A tyrosine on a loop, its ring able both to pack and to hydrogen-bond, marks a site on the tRNA-specific adenosine deaminase of Sutterellaceae. Facing it is a 64-residue minibinder of two helices.

Target sequence: MKRFVELTVRKGSTLASLERHNPEDLHVVLEAFLTYLPDDLISASTALTKAQEFLDGAGDWLRETPVSILLQSLKKGLIFEATVGYRKNSRDRYTRAELEDAVLLEEERRETLRNVMQKALQQRNREINSKKRQTSPYDQQFMREALEFAREAARVGEVPVGCVIVKDGAIIGVGRNRSIEDNDPSAHAEVIAIRQASQALENYRLSGCTLYVTLEPCAMCAGLIAHARISRVVFGARDEKTGAYGGVFDLQTTAKLNHRVQVDSGVCAKEAAALLTEFFGGKRHA

Starting binder: SNRERRIAFLRERIAYHEEKLDEAFAEFFSSDEGDEELDEELLIDMQFLWERINLSQEMLAEVL

Modelled complex:
Amino acid sequence: MKRFVELTVRKGSTLASLERHNPEDLHVVLEAFLTYLPDDLISASTALTKAQEFLDGAGDWLRETPVSILLQSLKKGLIFEATVGYRKNSRDRYTRAELEDAVLLEEERRETLRNVMQKALQQRNREINSKKRQTSPYDQQFMREALEFAREAARVGEVPVGCVIVKDGAIIGVGRNRSIEDNDPSAHAEVIAIRQASQALENYRLSGCTLYVTLEPCAMCAGLIAHARISRVVFGARDEKTGAYGGVFDLQTTAKLNHRVQVDSGVCAKEAAALLTEFFGGKRHA
Amino acid sequence: SNRERRIAFLRERIAYHEEKLDEAFAEFFSSDEGDEELDEELLIDMQFLWERINLSQEMLAEVL
């Protein structure tokens, strides 16, 4: 497998250069990867791990190729094979001499398929960071996870609010509204998530944490967030009835707190608002 | 115990993220060729889910 790739594919190639200039070599690389995979049914996590191992082992030949680009090339390889007469599991192969006659060295070897997706993500990160605010490239994904907890709350008759707490990219606390279920007026999604994150860190100070919540925090939760030393709050829908970060009032401009929280709003706002509207408009009577 | 709660939490998150990654992975390979917006979104979601699995597994190993 590795030896066949080394004999067929020019050293220092990228998947992008192979796709443009050396389509036969691209097919060889993709078939070598498919052969590297276990024959048994595997999870997506195992496939991605094996893809990374394959790319690491091909470091001299396929440098700067991210796993996402290998997957994209594999998917495109089915279309490419149909276009140029290759078959996905074909044993039709070219000699090295035939491939070398067709190959022109691409001048931009540093434009790797590894960078196609990573450049897009890095571009978004650079644009966000140039605005001098703390953000994550995954704010939408973390909010979508909070929204799943909000939907869980709705399914059990609770106000559909969900919350996740993140530190260093890791989710360390999750929560949903539980006030009716627990007979506890303070059992808001934020309170549940903060307690869980505090237990995970063994610390009531959640410094460096970002809190994602589907609805703007109320005064109680905004006070708790400040007390917990949370660095950043991201919320979805604005709460014009009880919101404490601008919906009704802004706790941070109204009170002199000893800790200031960066607040960002509007992430998945339409989806969060729709869930609340559907819940309260769905013929439920208190 | 707190240790037992942390282990249960991490295992539940890993299982959830693995399920979602399997779904995104399957959708990526079964979706229409040439839908670049969907492909790009699925690739970002797969990267996110895979990173969360790895981080949770590292945290779990530290607790165990």
């Amino acid at each position: 497998m590795k030896r066949f790739v080394e004999l067929t594919v020019r050293k220092g190639s990228t998947l992008a250069s192979l796709e443009r200039h050396n389509p036969e070599d691209l097919h060889v690389v993709l078939e070598a990867f498919l052969t590297y995979l276990p024959d048994d049914l595997i999870s997506a996590s195992t496939a991605l791990t094996k893809a990374q191992e394959f790319l690491d082992g091909a470091g001299d030949w396929l440098r700067e190729t991210p796993v996402s680009i290998l997957l994209q090339s594999l998917k495109k390889g089915l279309i490419f094979e149909a276009t140029v007469g290759y078959r996905k599991n074909s044993r039709d192969r070219y000699t090295r001499a035939e491939l070398e006659d067709a190959v022109l060295l691409e001048e931009e070897r540093r434009e790797t398929l590894r960078n196609v997706m990573q450049k897009a993500l890095q571009q978004r990160n650079r644009e966000i960071n140039s605005k001098k605010r703390q953000t994550s490239p995954y704010d939408q994904q973390f909010m979508r996870e909070a929204l799943e907890f909000a939907r869980e709350a709705a399914r059990v008759g609770e106000v559909p609010v969900g919350c996740v707490i993140v530190k260093d990219g890791a989710i360390i606390g999750v929560g949903r509204n539980r006030s009716i279920e627990d007979n506890d007026p303070s059992a808001h999604a934020e309170v549940i998530a903060i307690r869980q994150a505090s237990q995970a860190l063994e610390n009531y100070r959640l410094s460096g944490c970002t809190l994602y919540v589907t609805l703007e925090p109320c005064a109680m939760c905004a006070g708790l967030i400040a007390h917990a030393r949370i660095s950043r709050v991201v919320f979805g829908a604005r709460d014009e009835k009880t919101g404490a970060y601008g919906g009704v009032f802004d706790l941070q401009t109204t009170a002199k707190l000893n800790h200031r929280v960066q607040v960002d709003s509007g992430v998945c706002a339409k989806e969060a608002a729709a869930l609340l509207t559907e819940f309260f408009g769905g013929k439920r009577h208190a | 115990s707190n240790r037992e709660r942390r282990i249960a939490f991490l295992r539940e998150r890993i299982a959830y993220h693995e399920e979602k990654l399997d779904e995104a992975f399957a959708e990526f390979f079964s979706s229409d060729e040439g839908d670049e917006e969907l492909d790009e979104e699925l690739l970002i979601d797969m990267q996110f889910l895979w990173e969360r699995i790895n981080l949770s597994q590292e945290m779990l190993a530290e607790v165990l």

All structures and binding outcomes here are computed predictions, and none comes from an assay. Every change is made in the binder, and each mutant is compared with the parent sequence, the best design up to that point.

## F9W, F28Q and W50M

In helix 1, F9 lies on the target strand I171–V174, and F28 meets target L71, Q72 and K75. In helix 2, W50 touches target L48, Q52 and V67. Together, the changes are predicted to be severely damaging. The mutant cannot be placed reliably on the target, so contacts do not reveal which change is responsible.

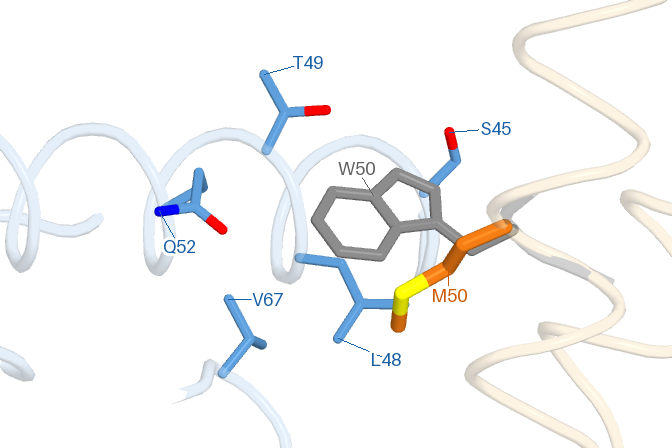
W50M overlaid on the parent pose near target L48, Q52 and V67, with the old side chain gray, the new one orange and target residues blue. In every panel, a dashed line is a polar contact in that particular model; a bond that most other predictions lack is treated as absent in the text.

## Y16T, F28Q and F48H

F28Q recurs with changes to Y16, which grazes target E145 and E148, and F48, which sits in helix 2 among target Y138 (the loop tyrosine), Q141, F142 and E145. Predicted binding is far weaker. No dependable arrangement emerges, though replacing three large rings with smaller polar groups plausibly removes too much packing surface.

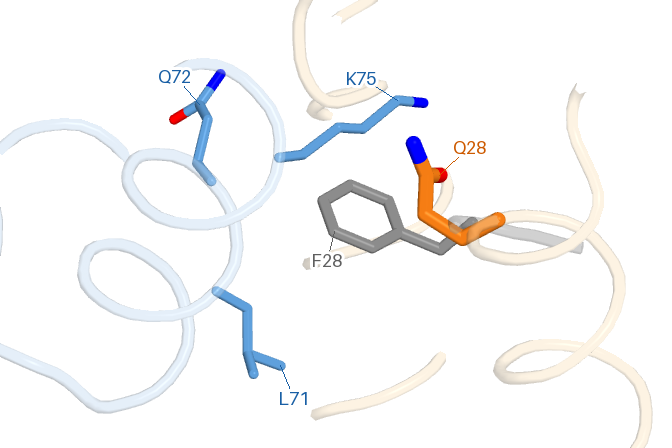
F28Q overlaid on the parent pose beside target L71, Q72 and K75.

## N2Y, E40F and M46R

N2, at the start of helix 1, hydrogen-bonds to the backbone of target Q199. In helix 2, E40 has no regular partner and M46 brushes target L71. This combination is expected to hurt greatly. The mutant's position is uncertain, leaving the cause open.

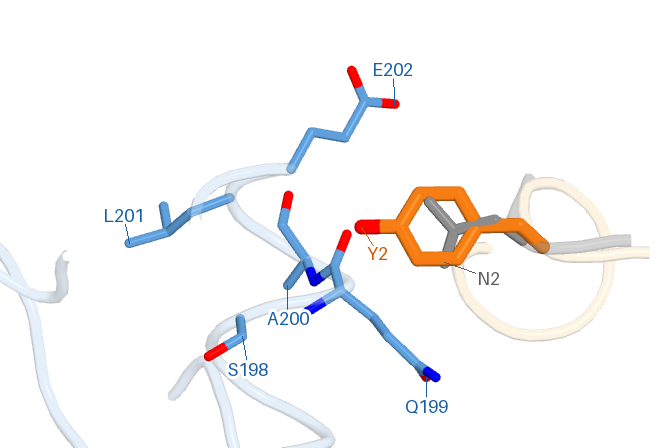
N2Y overlaid on the parent pose near target Q199, A200 and E202.

## R52S and I53D

In helix 2, R52 leans on target Y138 and F142 and hydrogen-bonds to the G169 backbone, while I53 just reaches target S45. The pair is predicted to be tolerated, without gain, so the parent sequence stays. S52 gives up the arginine's contacts, but D53 hydrogen-bonds to S45, which may offset the loss.

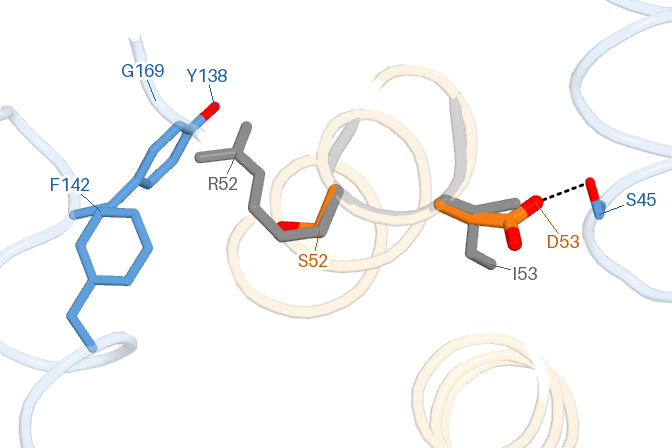
R52S and I53D with target S45, Y138, F142 and G169.

## R6Q, F29Y and R52L

R52 changes again, along with two helix 1 residues: R6, which touches target A200 and forms a salt bridge with E202, and F29, which rests against target L71, L74 and K75. The predicted effect is negative. Without a trustworthy model of the complex, no particular lost contact can be blamed.

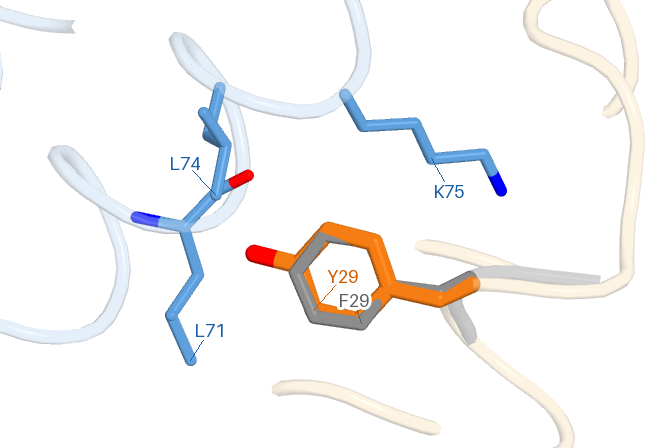
F29Y overlaid on the parent pose beside target L71, L74 and K75.

## D45R

D45, in helix 2, hydrogen-bonds to target Q141 and forms a salt bridge with R144. Reversing its charge is expected to help, and this mutant becomes the parent sequence. R45 keeps the bond to Q141 and lies against R144 despite their like charges. Elsewhere, binder E51 gains contact with target K132, and binder M59 with target A170. Arginines can stack against one another, so the added packing may outweigh the repulsion.

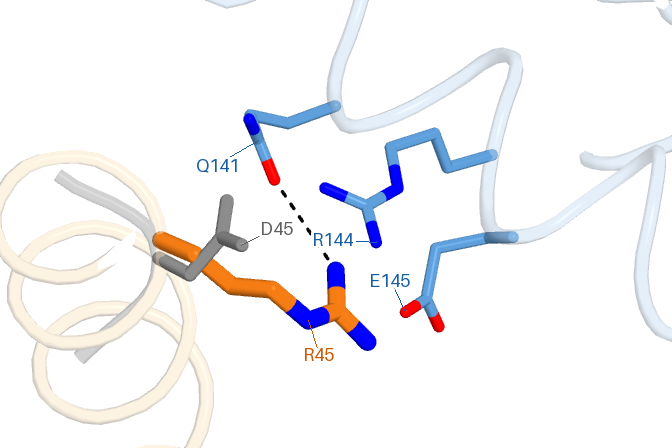
D45R with target Q141, R144 and E145.

## F25Y and R52Q

F25, in helix 1, covers target A44 and A47. R52 still touches target Y138 and F142, and now bonds to the backbones of both K132 and G169. The mutant is expected to be a stronger binder, and both changes are carried forward. Y25 covers the same alanines, while Q52 retains only the G169 bond. A shorter, neutral donor apparently suffices there, although neither change can take the credit alone.

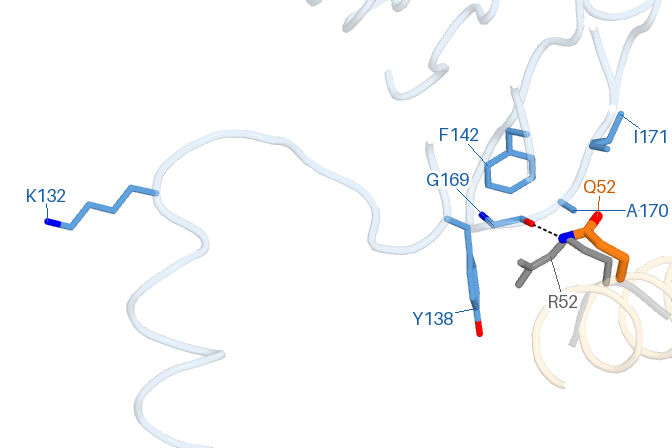
R52Q with target K132, Y138, F142 and G169.

## L49K

L49, in helix 2, makes only glancing contact with target E145. With lysine here, predicted binding is weaker. K49 forms a salt bridge with E145, but binder R45 loses its hold on target Q141, and binder Y16 leaves target E148. The new ion pair seems to cost more in neighboring contacts than it returns.

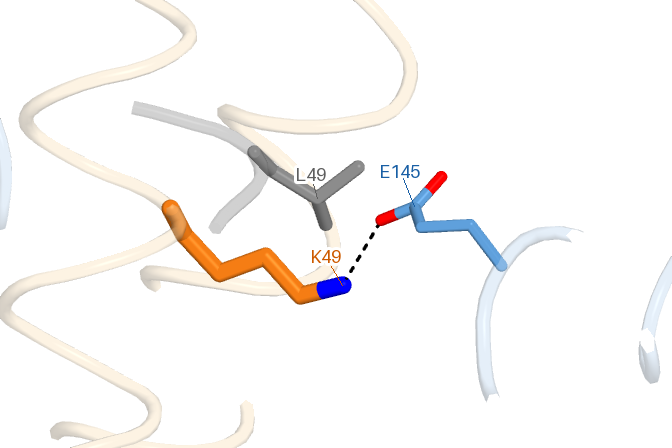
L49K with target E145.

## E33V and F48M

E33, in the binder's connecting loop, touches target K76 and I79, while F48 occupies its niche beside target Y138 and F142. The predicted effect is strongly negative. V33 meets K75 and I79, and M48 reaches the same residues as the ring did, but binder R45 loses its bond to target Q141 and its packing against R144. A flexible chain may fill the niche less well, though the loop change could also contribute.

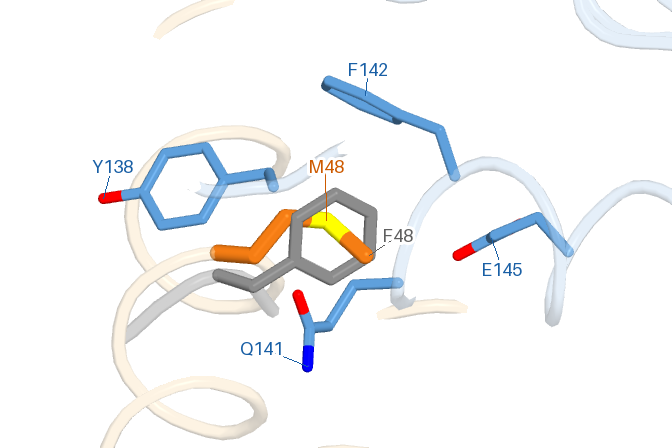
F48M with target Y138, Q141, F142 and E145.

## Y25F, E33D and S56T

Y25 lies over target A44 and A47, E33 adjoins target K76 and I79, and S56 in helix 2 has no lasting partner. These conservative changes are predicted to be damaging. F25 keeps the alanines, D33 trades K76 for K75, and T56 remains unengaged. Such small differences do not explain the result.

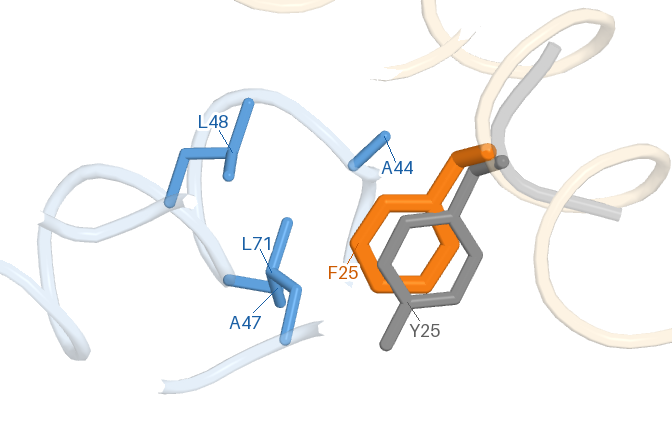
Y25F with target A44, A47, L48 and L71.

## R6W

In the parent sequence, R6 forms a salt bridge with target E202. Tryptophan leaves predicted binding about the same and is not adopted. W6 settles against target I172 and A200, suggesting that a broad nonpolar contact can stand in for the ion pair.

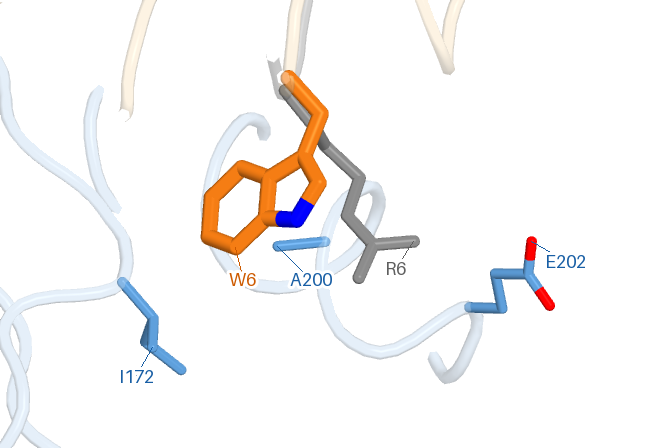
R6W with target I172, A200 and E202.

## R6L

The same arginine, paired with target E202, now becomes leucine. This change is expected to hurt. L6 touches target A200 but, unlike tryptophan, does not reach I172. It probably buries too little surface to repay the lost salt bridge.

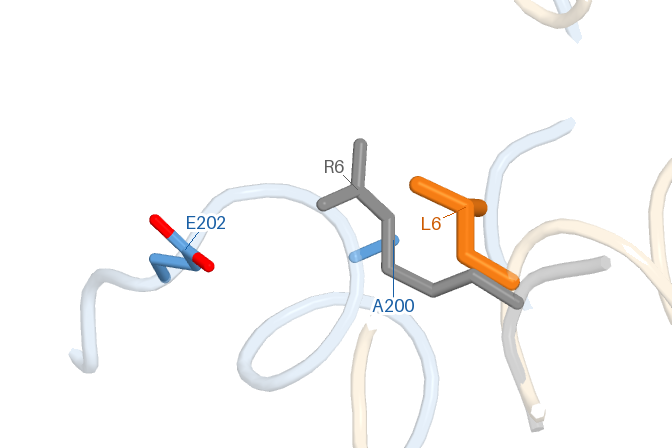
R6L with target A200 and E202.

## E18Y, E41D and E51D

E18, in helix 1, has no consistent partner. In helix 2, E41 skims target R144, and E51 both touches and hydrogen-bonds to target Y138. The set is predicted to be advantageous, and all three changes enter the parent sequence.

The binder settles into a different position. Y18 rests on target A44, D41 forms a salt bridge with target R124, and D51 preserves both interactions with Y138. Binder D22 gains hydrogen bonds to target S43 and the S45 backbone, while binder L21 and Y25 leave A44. The benefit may come from this repositioning as a whole, and no single change is isolated.

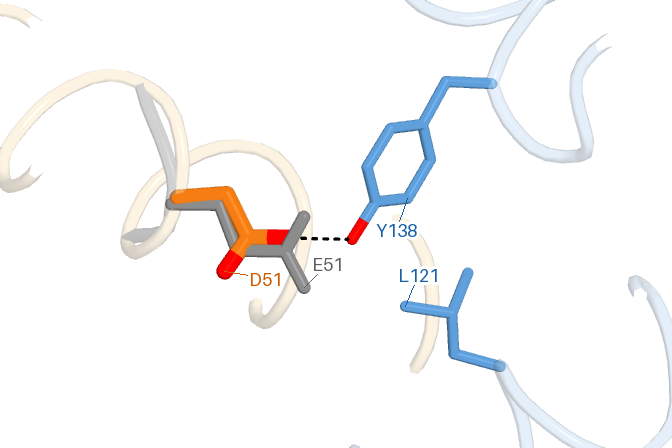
E51D with target L121 and Y138, the old binder overlaid on the new pose.

## E19T, D41E and F48I

E19, in helix 1, lightly touches target S45, D41 pairs with target R124, and F48 fills its usual niche. The mutant is expected to be a much weaker binder. T19 has no stable contact, E41 switches to target R144, and I48 falls short of target E145. The binder also moves, separating its D22 from target S43. Either the lost ring or the redirected salt bridge could be responsible.

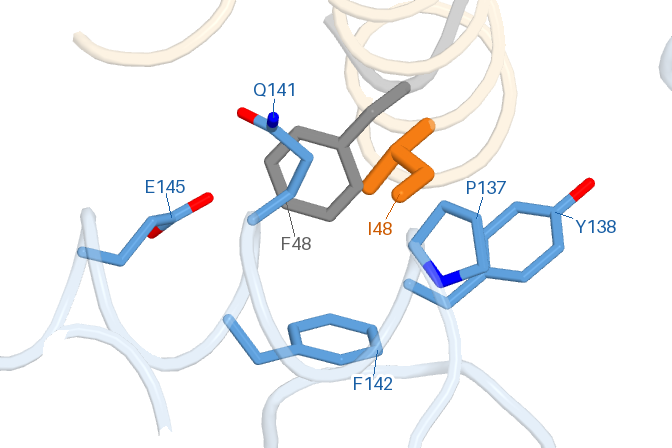
F48I with target P137, Y138, Q141, F142 and E145.

## N2Y and M46I

N2 bonds to the backbone of target Q199, and M46 now lies against target M117. Predicted binding is weaker with the pair. Y2 adds a bond to the target A200 backbone and I46 keeps M117, but the binder slides and its D22 loses bonds to target S43 and A44. A local gain may thus be paid for elsewhere.

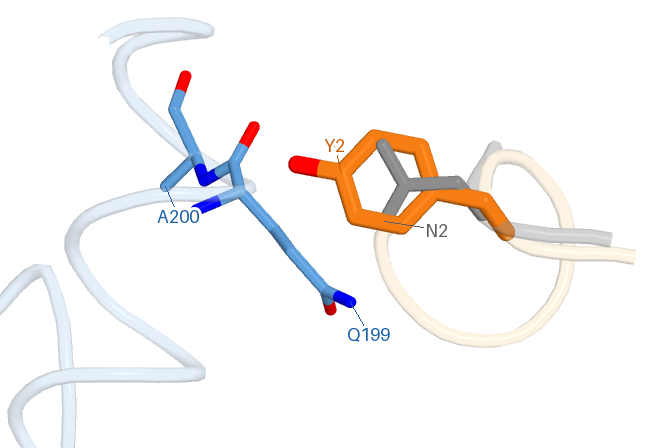
N2Y with target Q199 and A200, the old binder overlaid on the new pose.

## F48L

F48, among target Y138, Q141, F142 and E145, is here changed alone. Leucine is predicted to be highly damaging. L48 misses E145, the binder is displaced, and its D22 loses hydrogen bonds to target S43 and S45. Hydrophobicity alone appears insufficient. The mutant with methionine reaches E145 and also fares badly, as does the one with the smaller, polar histidine, so the likely requirement is a broad, flat, nonpolar ring.

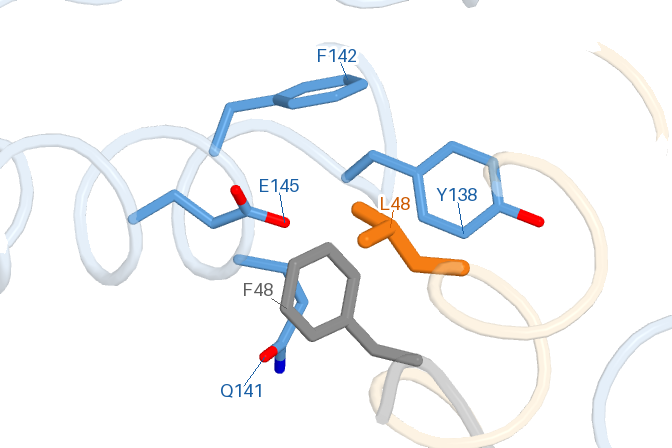
F48L with target Y138, Q141, F142 and E145.

## E40D, L43P and L55M

Along helix 2, E40 now forms a salt bridge with target R124, L43 meets target V116 and A120, and L55 covers target G169 and A170. The predicted effect is negative. D40 no longer reaches R124, P43 touches target M117, and M55 keeps the same partners. The binder moves, again parting its D22 from target S43. Proline may distort the helix, compounding the lost ion pair.

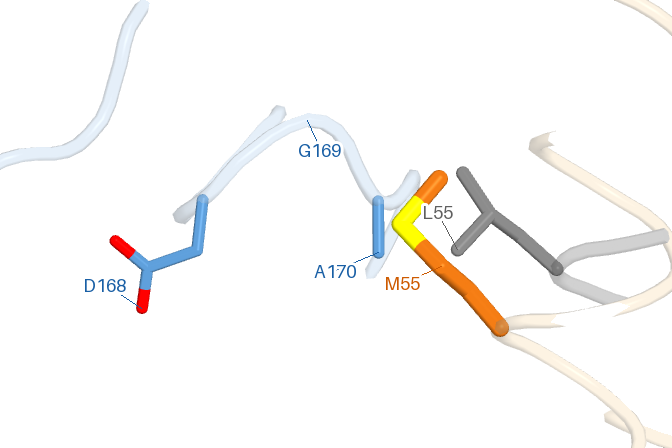
L55M with target D168, G169 and A170.

## The resulting design

The best design carries E18Y, F25Y, E41D, D45R, E51D and R52Q. Its predicted binding is far stronger than that of the starting binder, and its interface is modelled with confidence.

Final sequence: SNRERRIAFLRERIAYHYEKLDEAYAEFFSSDEGDEELDEDLLIRMQFLWDQINLSQEMLAEVL

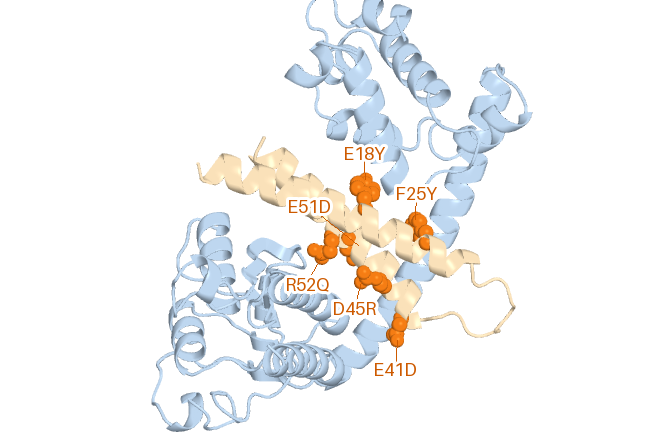
The whole final complex, with the target pale blue, the binder pale orange and side chains that differ from the start as orange spheres.

## What this target wants

Most clearly, the predictions favor phenylalanine at binder position 48, set among target Y138, Q141, F142 and E145. Beside it they favor arginine over aspartate at 45, bonding to target Q141 and lying along R144.

Other preferences rest on grouped changes and are less certain: aspartate at 51 for target Y138, glutamine at 52 for the G169 backbone, acids at 40 and 41 long enough to reach R124, and tyrosines at 18 and 25. The hydrogen bonds from binder D22 to target S43–S45 also look valuable, since they erode in several mutants with weaker predicted binding, although D22 itself is never varied. At position 6, arginine and tryptophan serve about equally.

The predictions argue against aliphatic replacements at 48, leucine at 6, lysine at 49 and, more tentatively, proline within helix 2. They favor judging each new salt bridge or hydrogen bond by what it does to the contacts around it.